# Nanobody design against an unannotated freshwater metagenome protein

The target is an unannotated protein from a freshwater metagenome, possibly a single domain of it.

Target sequence: MIKNGIATYPVLGVSIDMKYEGDGALISKSDKAILPGGPAALAGLKGGDIITKFEGRTINSAEELIVAIRAKSVGDKAVLTYIRNGVTSTATVTLQAGK

Starting nanobody (numbered sequentially, as is the target): QVQLVESGGGLVQAGGSLRLSCAASGRTLSNYIVGWFRQAPGKEREIVGAILSSGGSTYYADSVRGRVTISRDYAQNTVYLQMNSLKPEDTAVYYCAAYRVRYSDSGLYYIIEEYWGQGTQVTVSS

Backbone model:
């Protein structure tokens, strides 16, 4: 059985740079990388941020972040750690439904 | 089109081990994230772990960390879930899923291909 998409899967509301090969998950530097009104926007994340932890777990790649988010439910709060301009910070997001 | 078939479930005593298999046909799984999920009666489906599309890197839920291992056999197009030190609370239907994601131009990611197996029952008696 083939099922295209899952209407209720949780998302952060960011565009991840899938070509980034460093440690972590790089939010694309595009003006459109942060969904307005989405979890990342409300938590103050910006394009160019590198997510390095999610709920205390180390994130080494974009795929690891996607899997970690998928382990949560829509509406869950989650703490993430990110680097911006070499400075490590944390943010709390409330996950929303993916489209 | 990918078809997934789980196998290896059954009844096992607490402290025992099982190896579940997720065999794929139609396409190779090498380009897919393959996740193992489980659903106990009256509970929501939860992730057990996943193996990434490249490099063989794995991710495990805290509830099973240290007790499970996910591996790939590319020649047989199969992903395994080895479960050790089983507990009664591991009793559930176990599903494998193969999926890929893509960005939209609006900065959201979407699951663009997702396939699920039928599930295999694991029952752990005390």
């Amino acid at each position: 059985m083939i099922k295209n998409g899952i209407a209720t899967y949780p998302v952060l509301g960011v565009s991840i740079d899938m070509k980034y090969e460093g440690d972590g998950a790089l939010i694309s530097k595009s003006d459109k990388a942060i969904l307005p009104g989405g979890p990342a926007a409300l938590a103050g994340l910006k394009g160019g941020d590198i997510i390095t932890k999610f709920e205390g777990r180390t994130i080494n790649s974009a795929e690891e972040l996607i899997v970690a988010i998928r382990a949560k439910s829509v509406g869950d709060k989650a703490v993430l750690t990110y680097i911006r301009n070499g400075v490590t910070s944390t943010a709390t997001v409330t996950l929303q439904a993916g489209k | 089109q990918v078809q997934l078939v789980e196998s290896g479930g059954g009844l096992v005593q607490a402290g025992g081990s099982l190896r579940l298999s997720c065999a794929a046909s139609g396409r190779t799984l090498s380009n897919y994230i393959v996740g193992w999920f489980r659903q106990a009666p009256g509970k929501e489906r939860e992730i057990v772990g996943a193996i990434l599309s490249s490099g063989g890197s794995t991710y495990y839920a805290d509830s099973v960390r240290g007790r499970v291992t996910i591996s790939r056999d590319y020649a047989q197009n199969t992903v395994y879930l080895q479960m050790n030190s089983l507990k009664p609370e591991d009793t559930a239907v176990y599903y494998c899923a193969a999926y890929r994601v893509r960005y939209s131009d609006s900065g959201l990611y979407y699951i663009i291909e997702e396939y699920w197996g039928q599930g295999t029952q694991v029952t752990v008696s005390s």

All structures, and all verdicts on whether a mutation helps, harms or preserves binding, come from computation rather than measurement.

## Round 1

The starting design, our first template, has no reliable pose on the target, so its contacts are unknown. What do I33L in CDR1, S53N in CDR2 and I111F in CDR3 do?

Result: The variant ranks worse. It also lacks a dependable pose, so contacts cannot explain why.

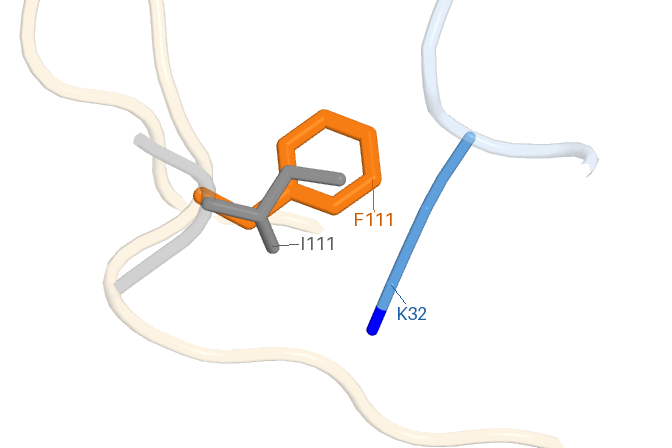
I111F near target K32, with the old side chain gray, the new one orange and target residues blue. The close-ups each come from a single predicted structure, whose polar contacts are dashed; a bond that most other predictions lack is treated as absent in the text.

## Round 2

How does the nanobody fare with A50S and L52A in CDR2, plus Y103A in CDR3?

Result: Predicted binding is weaker. Two large side chains are trimmed, but without a pose their roles stay unknown.

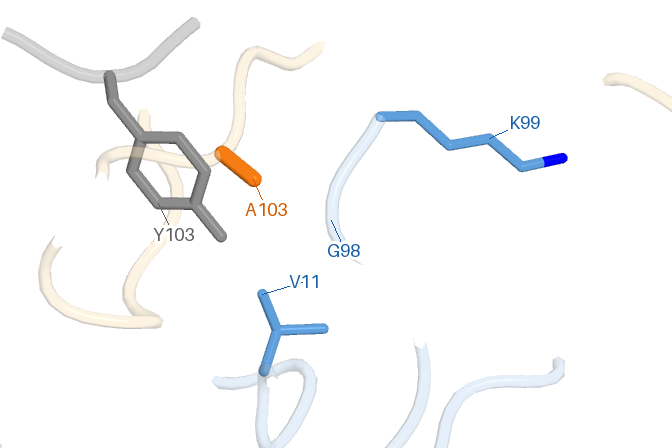
Y103A with target V11, G98 and K99.

## Round 3

What happens when I33N, Y110Q and I111P replace three bulky CDR residues with two amides and a proline?

Result: The calculation disfavors the set, and the binding mode remains unresolved.

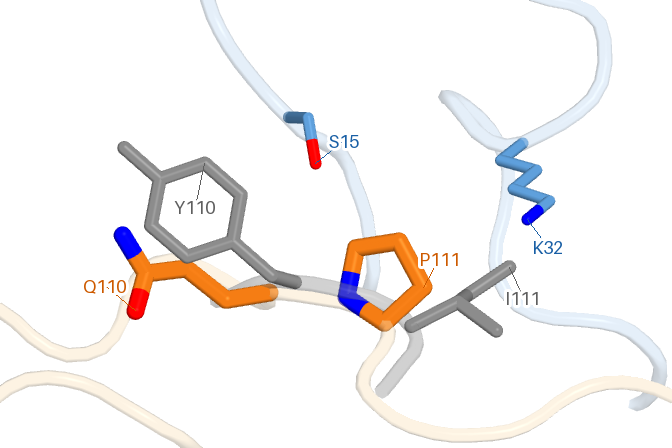
I111P and Y110Q with target S15 and K32.

## Round 4

L52K adds a charge to CDR2, and Y110N removes a ring from CDR3. What follows?

Result: The pair is predicted to be deleterious, with no trustworthy structure to suggest a cause.

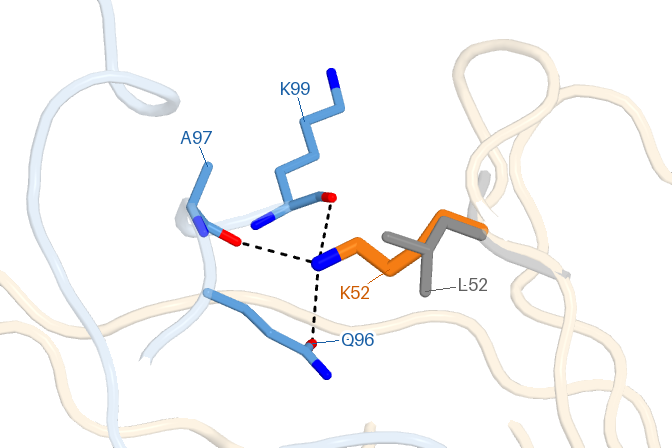
L52K with target Q96, A97 and K99.

## Round 5

A50F and S53I add hydrophobic bulk to CDR2, while L108G removes some from CDR3. How does this compare?

Result: It ranks worse, and the nanobody's placement is still uncertain.

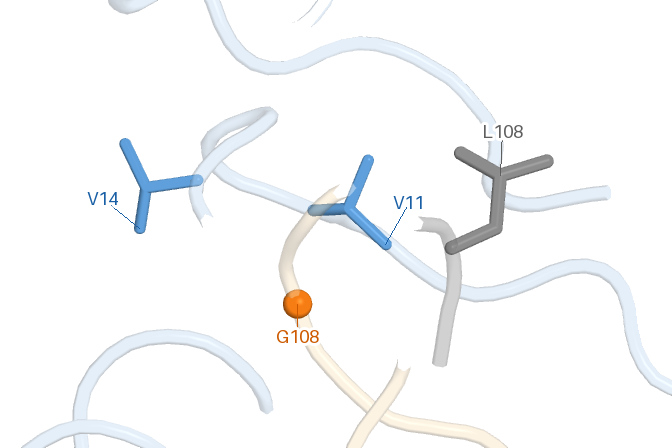
L108G with target V11 and V14.

## Round 6

What does L52Q, a polar substitution in CDR2, do alone?

Result: Predicted binding weakens. This hints that leucine suits the position, although no reliable contacts show why.

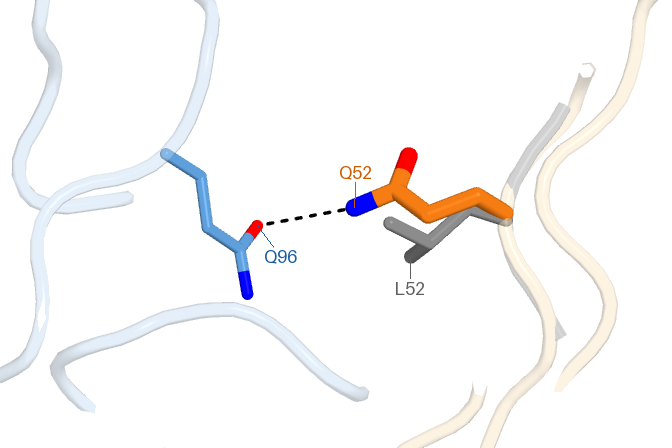
L52Q with target Q96.

## Round 7

What is the effect of Y103K, which trades a CDR3 ring for a positive charge?

Result: The mutation is predicted to be about neutral and is not kept. With neither design convincingly docked, this says little about the tyrosine.

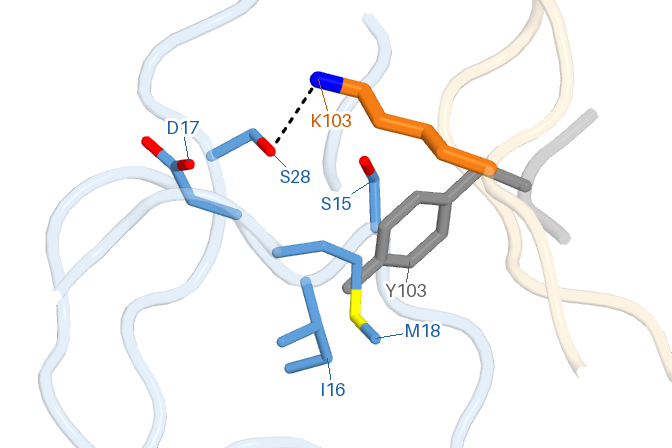
Y103K with target S15, I16, D17, M18 and S28.

## Round 8

How does CDR2 respond to S53Y, S54R and Y59V together?

Result: The combination is disfavored by the calculation. No clear pose emerges, and the starting design remains the template.

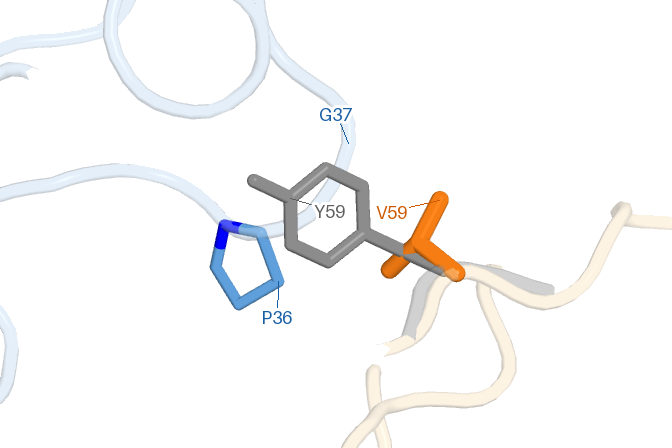
Y59V with target P36 and G37.

## Round 9

E113D shortens an acidic CDR3 side chain by one carbon. How does it fare?

Result: It ranks better and becomes the template. The model now has a pose with identifiable contacts, yet D113 makes no lasting one itself. The effect may be indirect, perhaps through the loop's shape.

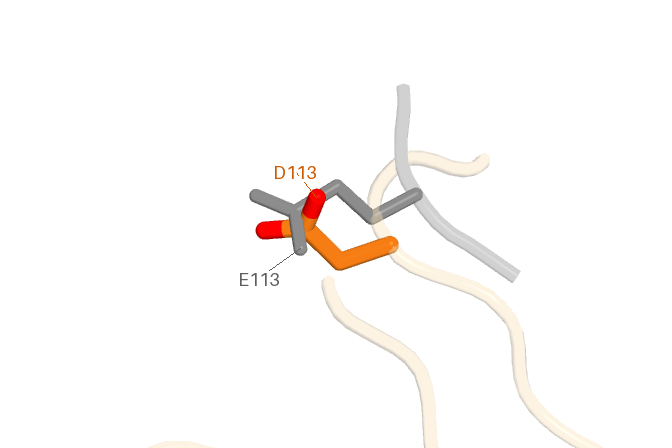
E113D, with no target residue close enough to draw.

## Round 10

E114 in CDR3 forms a salt bridge with target R70. What does E114W do?

Result: Predicted binding is far weaker, and the pose is no longer reliable. Tryptophan cannot supply the negative charge, so this template may depend on the salt bridge.

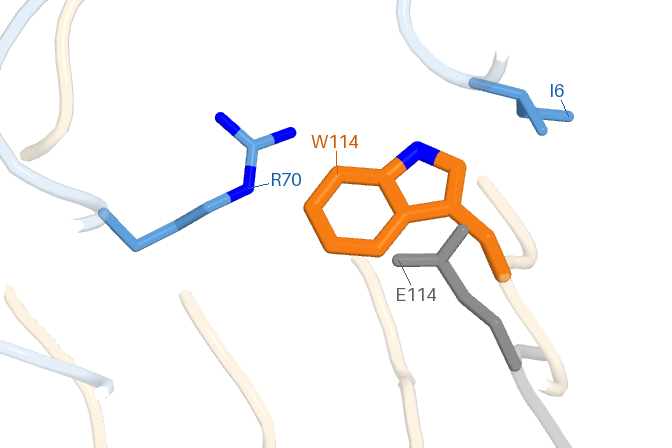
E114W with target I6 and R70.

## Round 11

In CDR3, Y99 rests against target R70, and Y103 against target S15, I16, M18 and I66. What comes of Y99R with Y103I?

Result: The variant ranks far worse and loses its defined pose. Arginine could repel target R70, and isoleucine may cover less of the hydrophobic patch, but the two effects cannot be separated.

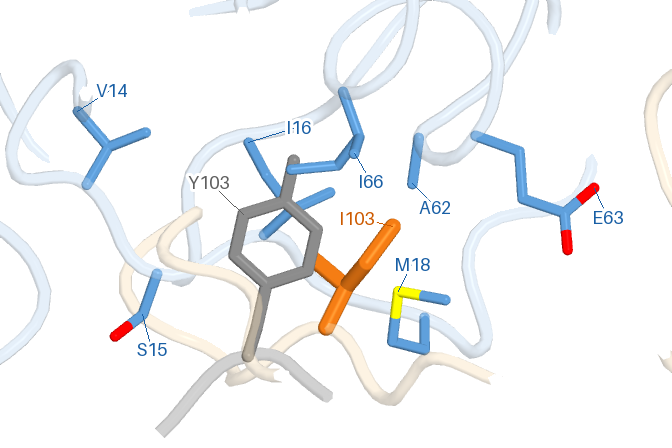
Y103I with nearby target residues, including S15, I16, M18 and I66.

## Round 12

In CDR3, S106 only grazes target S15, K32 and L35, while I112 has no stable contact. What about S106F with I112S?

Result: The pair is predicted to be beneficial and is carried forward. The F106 backbone hydrogen-bonds to target S15, and S112 makes no steady contact. Binder G107 switches its backbone pairing from target V14 to I16, and the I111 backbone gains a bond to target Y9. Binder A50 loses target V67, and the S104 backbone loses its bond to target S15. CDR3 seems to align better with the target's strand, though neither mutation can be credited alone.

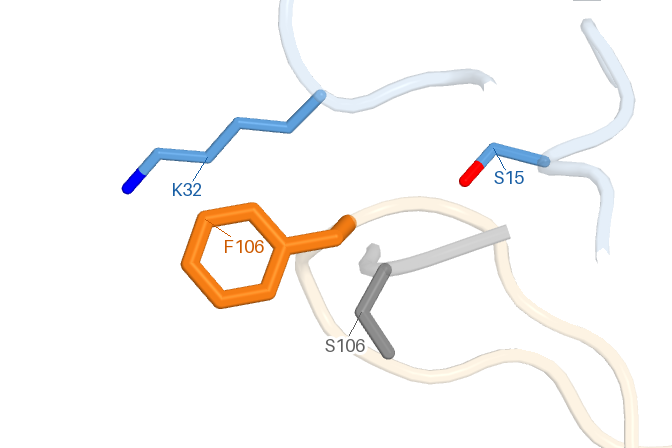
S106F with target S15 and K32.

## Round 13

The F106 backbone bonds to target S15, while I111 packs against target Y9 and R70 and bonds to Y9 through its backbone. How do F106L and I111F fare?

Result: They rank worse. L106 keeps its bond. F111 retains the packing and adds target I66, but loses the Y9 bond, while binder Y109 gains target I16. The lost bond or the missing ring at 106 may outweigh the added packing.

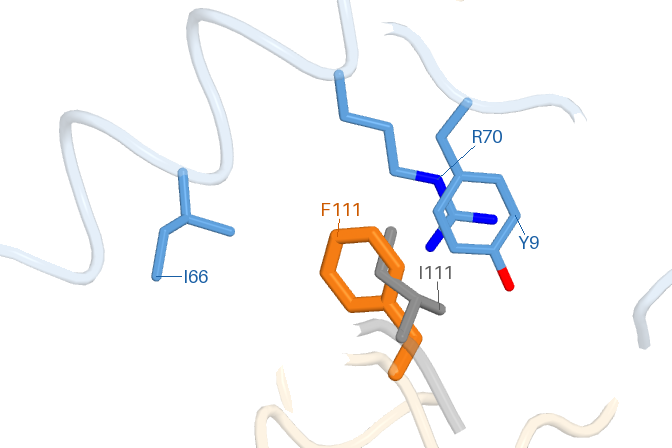
I111F with target Y9, I66 and R70.

## Round 14

Y59 in CDR2 lies against target R57, V67, A68 and A71, and Y109 in CDR3 against target I66. What do Y59R and Y109S do?

Result: Predicted binding is much weaker, and no dependable pose remains. This template may need one or both rings to cover the target's helix.

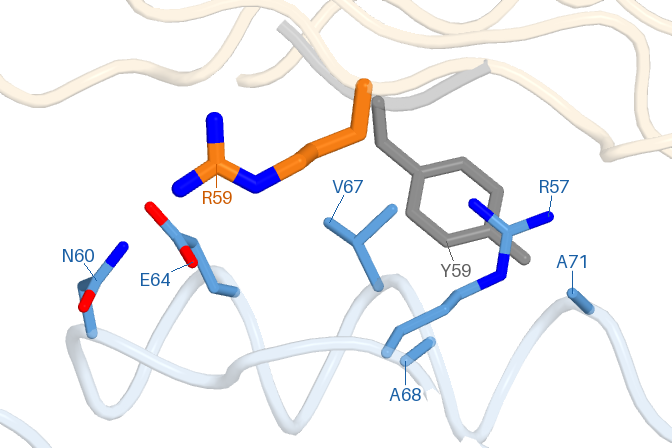
Y59R with nearby target residues, including R57, E64, V67, A68 and A71.

## Round 15

In CDR3, G107 pairs with the backbone of target I16, I111 contacts target Y9 and R70, and E114 forms its salt bridge with R70. What happens with G107F, I111F and E114W?

Result: The calculation favors the trio, giving a new template with a shifted pose. F107 only brushes target S15, the F111 backbone bonds to target Y9, and W114 packs against target V67 and R70.

Binder I33, F37 and A50 gain contacts with target I66, R70 and V67, respectively. Binder L52, Y59 and Y99 lose theirs with target E64, A68 and R70. Hydrophobic packing on the helix plausibly replaces the salt bridge. E114W alone was strongly disfavored in an earlier template, so its value appears to depend on context.

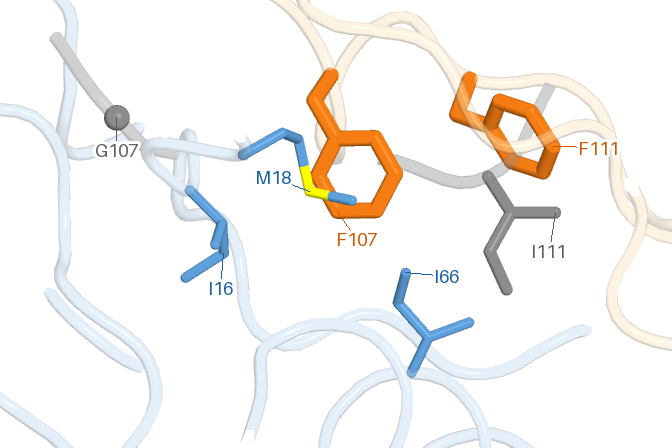
I111F and G107F with target I16, M18 and I66.

## Round 16

G56 in CDR2 has no steady contact, and Y59 touches target R57, V67 and A71. Y109 packs against target K32, A33 and L35 and bonds to the K32 backbone. How do G56D, Y59R and Y109S fare?

Result: The set is predicted to be deleterious. R59 forms a salt bridge with target E64 but sits near the like charge of target R57. Neither D56 nor S109 holds a contact. Repulsion and lost packing may outweigh the new bridge, and replacing glycine could also strain CDR2.

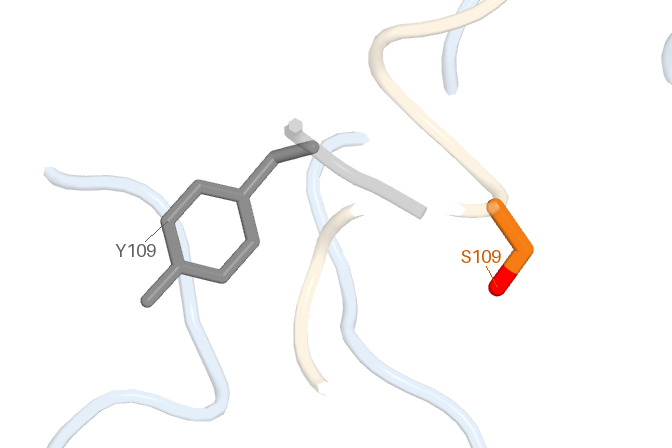
Y109S, with no target residue close enough to draw.

## Round 17

Y59 and Y109 have the same contacts as before, and R102 in CDR3 just reaches target M18. What do Y59R, R102N and Y109S do together?

Result: The variant ranks better and becomes the template. R59 packs against target E64 and forms a salt bridge with it, now without the close approach to R57. S109 hydrogen-bonds to target S15, binder L108 gains target I66, and N102 has no persistent contact.

Rounds 14 and 16 also included Y59R and Y109S. Relative to round 16, G56 is retained and R102 is replaced, and either difference might let the loops settle more favorably.

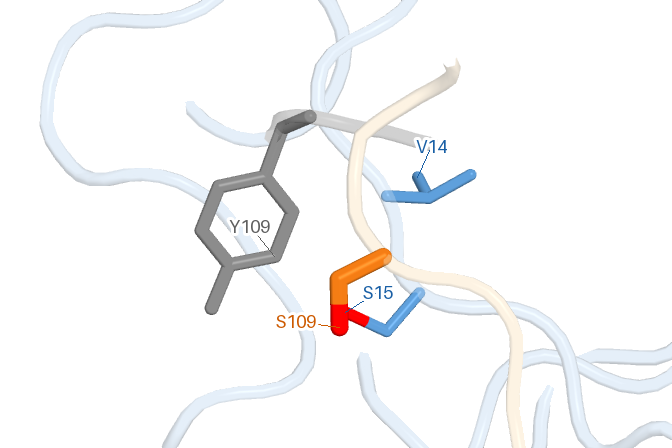
Y109S with target V14 and S15.

## The final design

The round 17 design is the best overall, ranking far better than the start with a confidently predicted interface. It carries Y59R, R102N, S106F, G107F, Y109S, I111F, I112S, E113D and E114W.

Final sequence: QVQLVESGGGLVQAGGSLRLSCAASGRTLSNYIVGWFRQAPGKEREIVGAILSSGGSTRYADSVRGRVTISRDYAQNTVYLQMNSLKPEDTAVYYCAAYRVNYSDFFLSYFSDWYWGQGTQVTVSS

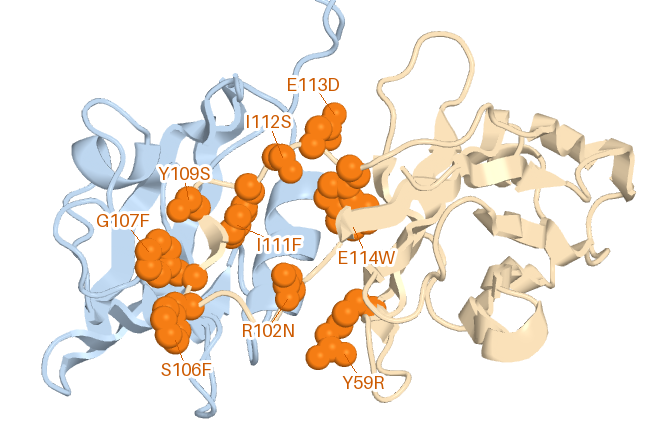
The final complex, with the target pale blue, the binder pale orange and side chains that differ from the start as orange spheres.

## What this target wants from a binder

The predictions favor hydrophobic and aromatic side chains over the target's helix. Binder I33, Y99, L108, F111 and W114 converge on target I66, and F111 also reaches target I16, L65 and I69. Binder A50 and I47 cover target V67 and A71. Target R70 is flanked by binder F37, W114 and W116 and forms a salt bridge with the short, acidic D113.

Along the target's strand and adjoining loops, the models favor backbone pairing: binder F106, L108 and Y110 bond to target M18, I16 and V14, respectively. The small hydroxyl side chain of binder S109 bonds to target S15.

The helix's acidic end suits hydrogen-bond donors and a positive charge. Binder S53 and Y103 bond to target E63, with L52 and V101 packed alongside, and R59 pairs with target E64.

The calculations suggest avoiding glutamine at 52, replacing both tyrosines at 99 and 103, and removing an acidic partner of target R70 without compensating packing. Positive charge near target R57 or R70 warrants caution, although the final model tolerates binder R45 near R70. Most of these preferences come from combined mutations, and several depend on the template.